Interviewer: The target is a Nudix hydrolase domain-containing protein from Flavobacteriales, possibly a single domain of it, with this sequence: MEKIEKFNVRVYALCIEDQKILTLFESYAGEKLVKLPGGGLEFGEGIIDCLHREFMEELNVKIEVLEHFYTQEGFMQSRFRDNEQLLTVYYIVKIIGPENFRIIDTEIEKAEWLPISASNPFPLPIDHLVFEKLQTKFLK

The starting design is a 65-residue minibinder: SLEGMSFSKALAEGKISNALYREVLAEAMALFKALGDKAKSVTIKVKGLNVTRDDYIFMAAEERQ

Modelled complex:
Amino acid sequence: MEKIEKFNVRVYALCIEDQKILTLFESYAGEKLVKLPGGGLEFGEGIIDCLHREFMEELNVKIEVLEHFYTQEGFMQSRFRDNEQLLTVYYIVKIIGPENFRIIDTEIEKAEWLPISASNPFPLPIDHLVFEKLQTKFLK
Amino acid sequence: SLEGMSFSKALAEGKISNALYREVLAEAMALFKALGDKAKSVTIKVKGLNVTRDDYIFMAAEERQ
């Protein structure tokens, strides 16, 4: 097992409208994997830049970044890139100019608005935890 | 020996190295793709481990990360 040498920083968005969040579905070997909009932080950009870039690259829309929601607190080493430690952050955002919404990323099969009251669909443990936190905050 | 263990149990018990984890994902992907619609409720055997579709979805999500 390789020594950890670098961070992989992941930045994701809770895009909220009308008591729903935006979810994305990727096709993968006959499965639809549900995820939040976002991706890896690149050198030379900040977290806010990353959110703007990812929404343009994936969905062809501008956003307003409203507030920080959650930052991963536990240690996590990548199972697939043994030399990487993961750090994931989540921000609440809002789409600007929804008439421009268009799925650009060929890996994204569809986008859906998920009611915050819905059963938690996220397979990834950190996303699952974040959705539970959002449900708790929103439903109080 | 991991023969006949559920993937999720073996993982929870710390018996799956990262190398084996990646091998199981790759083989499960090929097998579930070949099975198509039959894969909804099927448990497959990979490297001696019993792998469900939920196990596969979990591994795929971790790879995407």

How does it sit on the target?

Designer: Every structure and outcome here is a computed view of the interface, not a laboratory measurement. The binder uses two helices. On helix 2, N18, Y21, R22 and L25 gather around the target loop carrying R79, F80 and D82, while M29 touches the target's A29. Helix 3 runs from the target's Y28, A29 and E31 across to its nonpolar P123, L124 and P125. The binder's terminal Q65 hydrogen-bonds through its backbone to target R81.

Interviewer: What does N18L do on helix 2?

Designer: It is predicted to be tolerated, with no gain. Leucine rests against target R79 just as asparagine does, so the extra hydrophobicity seems to add little. The starting design remains the current lead.

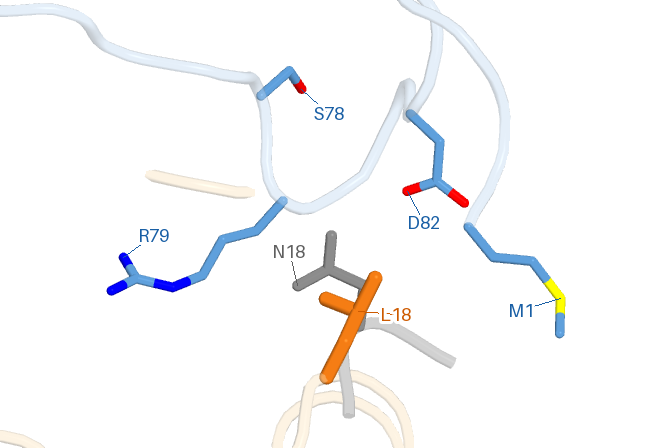
N18L near target M1, S78, R79 and D82, with the old side chain gray, the new one orange and target residues blue. Throughout, dashed lines are the polar contacts of just the one model drawn; a bond that most other predictions lack is treated as absent in the text.

Interviewer: And M29L, further along that helix?

Designer: The mutant ranks about level with the start. Both side chains offer a nonpolar surface to the small methyl group of target A29, and either appears adequate. Methionine stays.

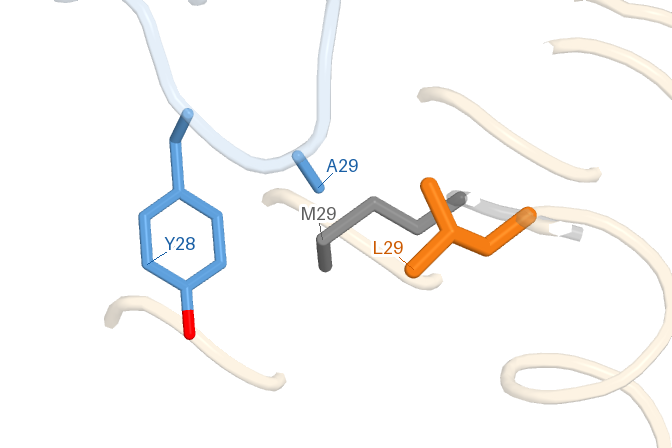
M29L beside target Y28 and A29.

Interviewer: How does R64Y fare on helix 3?

Designer: The predicted effect is neutral. Arginine only grazes target E26 here, whereas tyrosine hydrogen-bonds to the target's E26 and E107 and lies against its E26, Y28, L33 and K35. The contacts don't explain why this fuller fit brings no benefit, and the mutation is left behind.

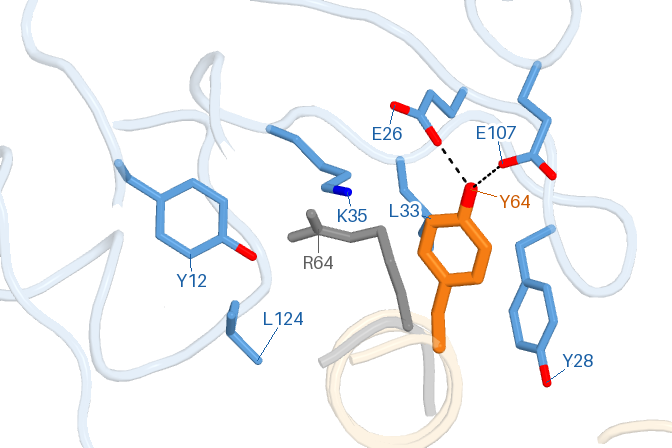
R64Y among target residues including E26, Y28, L33, K35 and E107.

Interviewer: What about R53Y together with A60F?

Designer: That pair ranks worse and is dropped. In the start, binder R53 forms a salt bridge with target E31, and binder A60 sits against target Y28. The mutant has no reliable placement on the target. A rigid phenyl ring may crowd the space that alanine occupies, but this pair alone cannot assign blame.

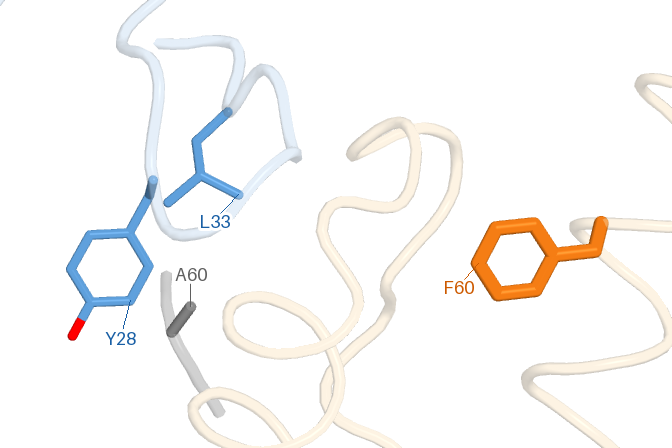
A60F near target Y28 and L33, with the mutant laid onto the earlier design's pose.

Interviewer: What happens with L25F on helix 2?

Designer: It is predicted to strengthen binding. Like leucine, phenylalanine contacts target F80, and pairing two aromatic rings plausibly gives a better fit against that loop. Elsewhere, the backbone of binder E63 gains a hydrogen bond to target R81. This mutant becomes the current lead.

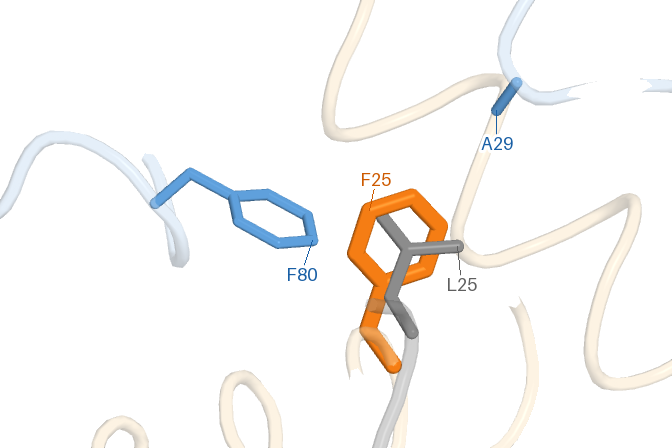
L25F with target A29 and F80.

Interviewer: On that background, how do I57L and A61V do?

Designer: Their predicted effect is negative. Leucine at 57 keeps isoleucine's contacts with target E31 and P123. Valine at 61 keeps alanine's with target P123 and L124 and also reaches target L33. The branched valine may be too bulky where helix 3 approaches closely, or leucine's shape may fit less well. Neither is carried forward.

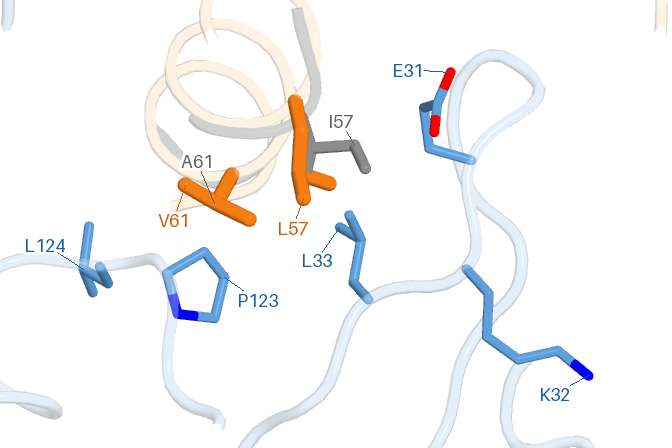
I57L and A61V near target E31, K32, L33, P123 and L124.

Interviewer: And F25I combined with Y56I?

Designer: This mutant ranks far lower. In the current lead, F25 meets target F80, while Y56 lies against target E31 and hydrogen-bonds to the backbone of target A29. With both rings replaced, no dependable binding arrangement emerges. Isoleucine is shorter and has no hydroxyl, so it probably cannot fill the same roles, though each mutation's share is unknown. Both aromatics stay.

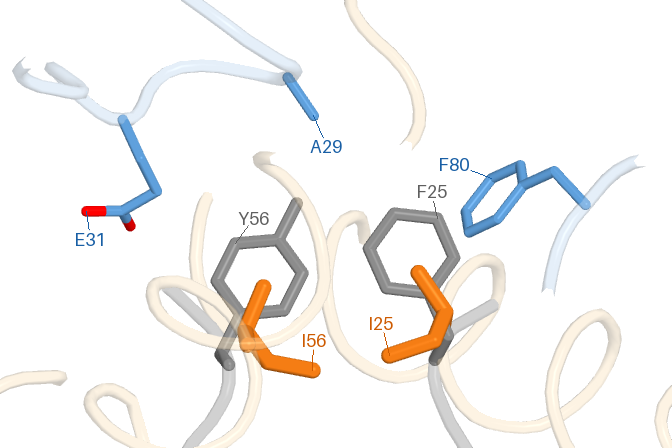
Y56I and F25I with target A29, E31 and F80.

Interviewer: What does R22L do?

Designer: It is predicted to be tolerated. Leucine keeps the helix 2 contact with target F80 but gives up arginine's salt bridge to target D82 and its hydrogen bond to the backbone of target R79. Binder N18 picks up a bond to that backbone, which may compensate. With no net gain, R22 is retained.

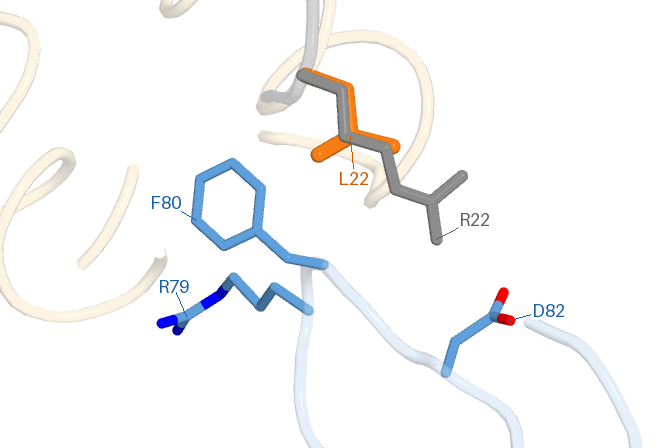
R22L beside target R79, F80 and D82.

Interviewer: How about R53Y paired with A60L?

Designer: The pair is predicted to be advantageous and joins F25 in the current lead. Tyrosine replaces the salt bridge to target E31 with a hydrogen bond and packing. Alanine at 60 only brushes the target, while leucine settles against its Y28, A29 and E31. Binder N18 gains a hydrogen bond to target R79, although binder M29, K33 and Y56 lose contacts with target A29.

Since R53Y also appears alongside A60F, the contrast suggests that flexible leucine fills a space where phenylalanine fits poorly. The backgrounds also differ at position 25, though, and neither mutation is isolated.

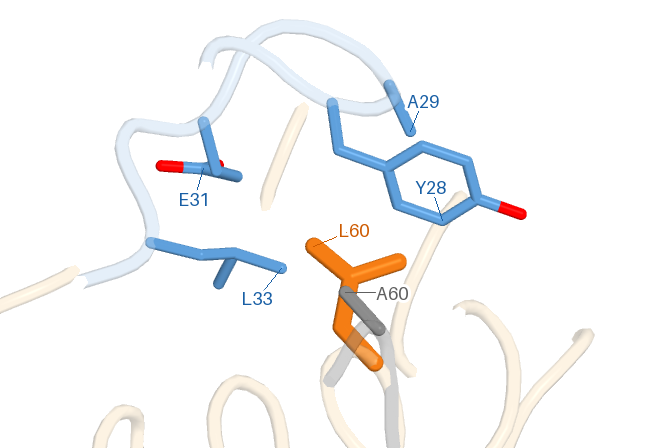
A60L among target Y28, A29, E31 and L33.

Interviewer: What comes of L60I with E63L?

Designer: The ranking hardly moves, so neither is kept. Isoleucine at 60 touches target E31 and L33, leaving the target's Y28 and A29. Leucine at 63 loses glutamate's hydrogen bond to target Y28 but still lies against that ring and target F80. New polar contacts, including those from binder K33 and Y56 to target E31, may offset the losses.

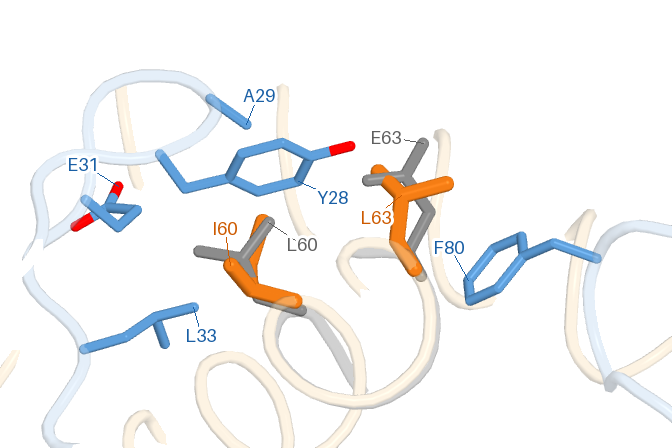
L60I and E63L with target Y28, A29, E31, L33 and F80.

Interviewer: And Q65L, at the binder's tail?

Designer: Its predicted effect is neutral. Leucine preserves the backbone hydrogen bond to target R81 and the contact with target L124, but loses the target's N8 and L86. Binder E63 also loses its backbone bond to target R81. The glutamine side chain appears dispensable, though it stays.

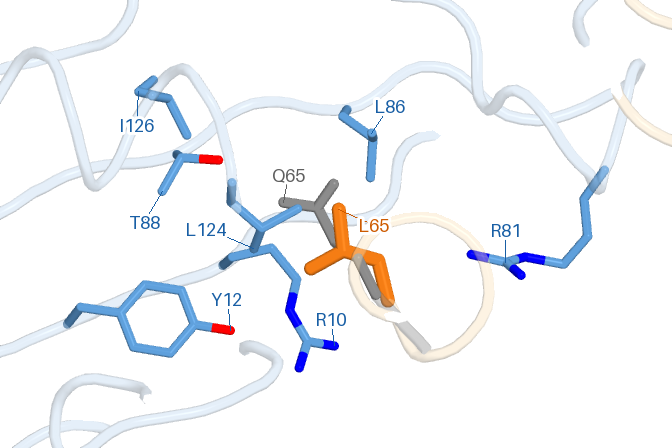
Q65L near target residues including R81, L86 and L124.

Interviewer: What does F58V do on helix 3?

Designer: It ranks higher, and V58 enters the current lead. Phenylalanine touches only P125 on the target, whereas valine meets both P123 and P125. The smaller side chain may let the helix nestle against these prolines. Binder N18 also gains a hydrogen bond to the backbone of target S78, while binder E62 loses its salt bridge to target R79.

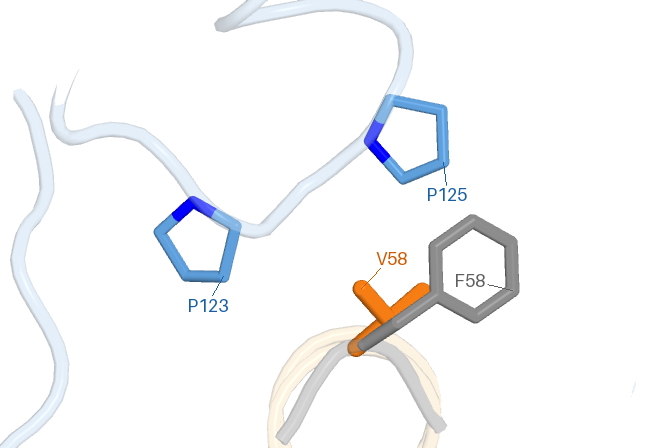
F58V beside target P123 and P125.

Interviewer: How do E23K and R64K fare together?

Designer: They are predicted to be tolerated, without earning a place. Position 23 on helix 2 makes no lasting target contact with either charge. Lysine at 64 keeps the salt bridges to target E26 and E107 and avoids arginine's closeness to the target's positive R10 and K35, but that relief brings no evident advantage.

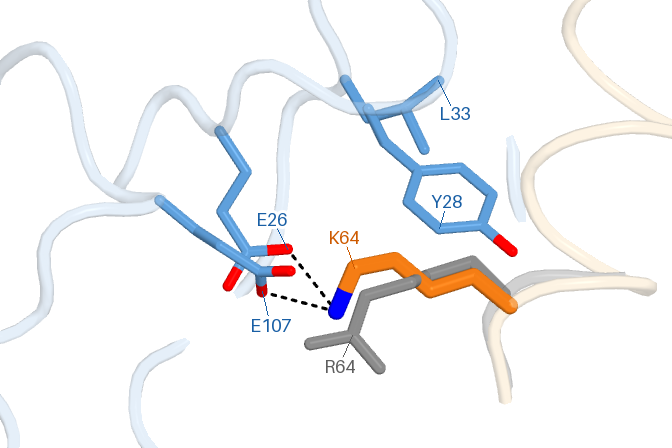
R64K with target E26, Y28, L33 and E107.

Interviewer: What about N18D?

Designer: It is predicted to weaken binding greatly. In the current lead, asparagine hydrogen-bonds to target R79 and to the backbone of target S78. Aspartate holds no stable contact, the binder shifts, and its R22, V58 and E62 lose contacts with target D82, P123 and F80 respectively. Since leucine is tolerated here in the starting design, lost hydrogen bonds may be only part of the cause. A negative charge may be poorly suited to sitting beside the loop's backbone oxygens. N18 stays.

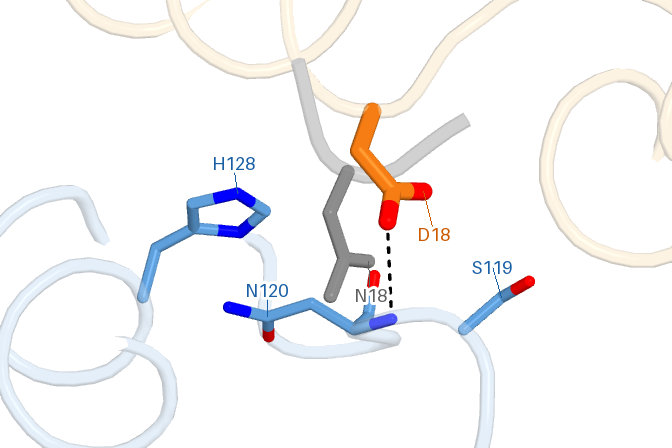
N18D with target S119, N120 and H128, the old binder laid onto the new pose.

Interviewer: And E62I on helix 3?

Designer: The predicted effect is strongly negative, so glutamate stays. It lies against target F80 and L124, and the isoleucine mutant cannot be placed with confidence. Those nonpolar neighbours might seem to suit isoleucine, and the salt bridge to target R79 is already absent, so the contacts leave this unexplained. Branching close to the backbone might fit badly, or the charge might still matter.

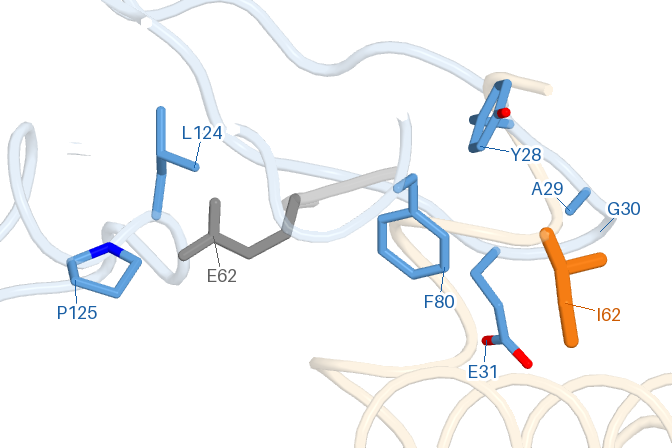
E62I with target residues including F80, L124 and P125, the mutant laid onto the earlier design's pose.

Interviewer: What happens with M29F?

Designer: It ranks alongside the current lead and isn't adopted. Methionine now only skims target A29, and phenylalanine restores a fuller contact. Taken with M29L, this suggests that the exact nonpolar side chain matters little here.

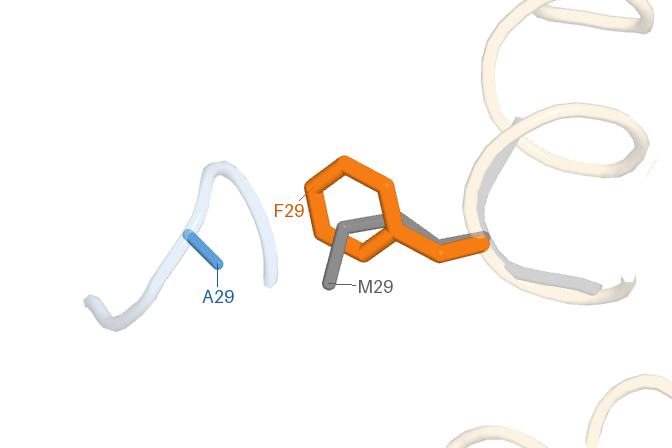
M29F beside target A29.

Interviewer: How does D54E do?

Designer: The ranking is essentially unchanged. The mutation lengthens an acidic side chain on helix 3, but neither version engages the target consistently. Aspartate remains.

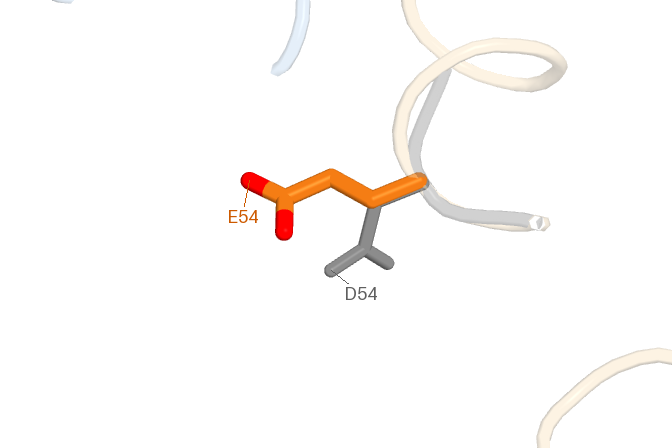
D54E, with no target residue close enough to be drawn.

Interviewer: What does Q65D do?

Designer: It is predicted to be tolerated. Aspartate adds a salt bridge to target R10 and a hydrogen bond to target Y12, keeping the target's R81 and L124 but losing its L86. The cost of stripping water from the charge may cancel the new bonds, and the current lead stands.

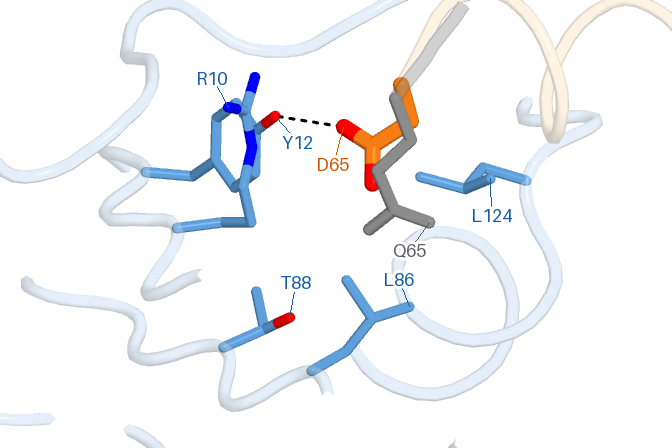
Q65D among target R10, Y12, L86, T88 and L124.

Interviewer: And R64K with Q65R?

Designer: That mutant ranks neither better nor worse, so it isn't kept. Lysine again holds the salt bridges to target E26 and E107. Arginine at 65 pairs with target D127 and hydrogen-bonds to target Y12, but approaches the target's positive R10. Binder V58 and L60 also lose touch with target P125 and A29 respectively, so gains and losses plausibly balance.

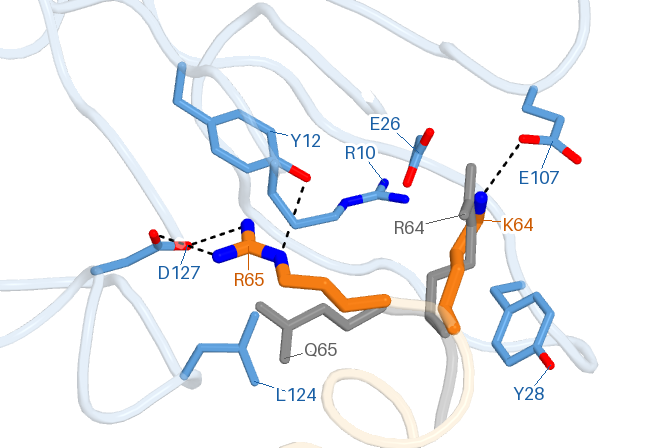
Q65R and R64K with target residues including R10, Y12, E26, E107 and D127.

Interviewer: Which design ranks highest overall?

Designer: The one carrying L25F, R53Y, F58V and A60L. It ranks far better than the start, and its interface is predicted with confidence. Its sequence is: SLEGMSFSKALAEGKISNALYREVFAEAMALFKALGDKAKSVTIKVKGLNVTYDDYIVMLAEERQ

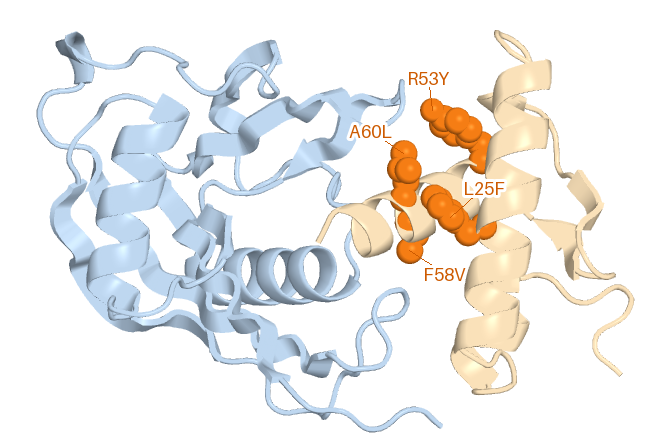
The whole final complex, with the target pale blue, the binder pale orange and the side chains that differ from the start as orange spheres.

Interviewer: So what does this target want from a binder?

Designer: The predictions favor a helix 2 that wraps the target's R79 and F80, with an aromatic F25 alongside Y21 and an uncharged residue such as asparagine at 18. On helix 3, they favor compact V58 against target P123 and P125, and Y53 with L60, as a pair, against the target's Y28, A29 and E31. They also favor keeping binder E62 and, on evidence from paired mutations only, Y56, I57 and the small A61.

Binder positions 22, 29, 63, 64 and 65 accept the substitutions tried, and extra hydrogen bonds or salt bridges at the tail bring no predicted benefit. The changes most worth avoiding are aspartate at 18, isoleucine at 62, and isoleucines replacing both rings at 25 and 56. The pairs that put phenylalanine at 60 or valine at 61 are also disfavored. Across this surface, the predictions favor side chains shaped to fit each spot over simply adding bulk or hydrophobicity.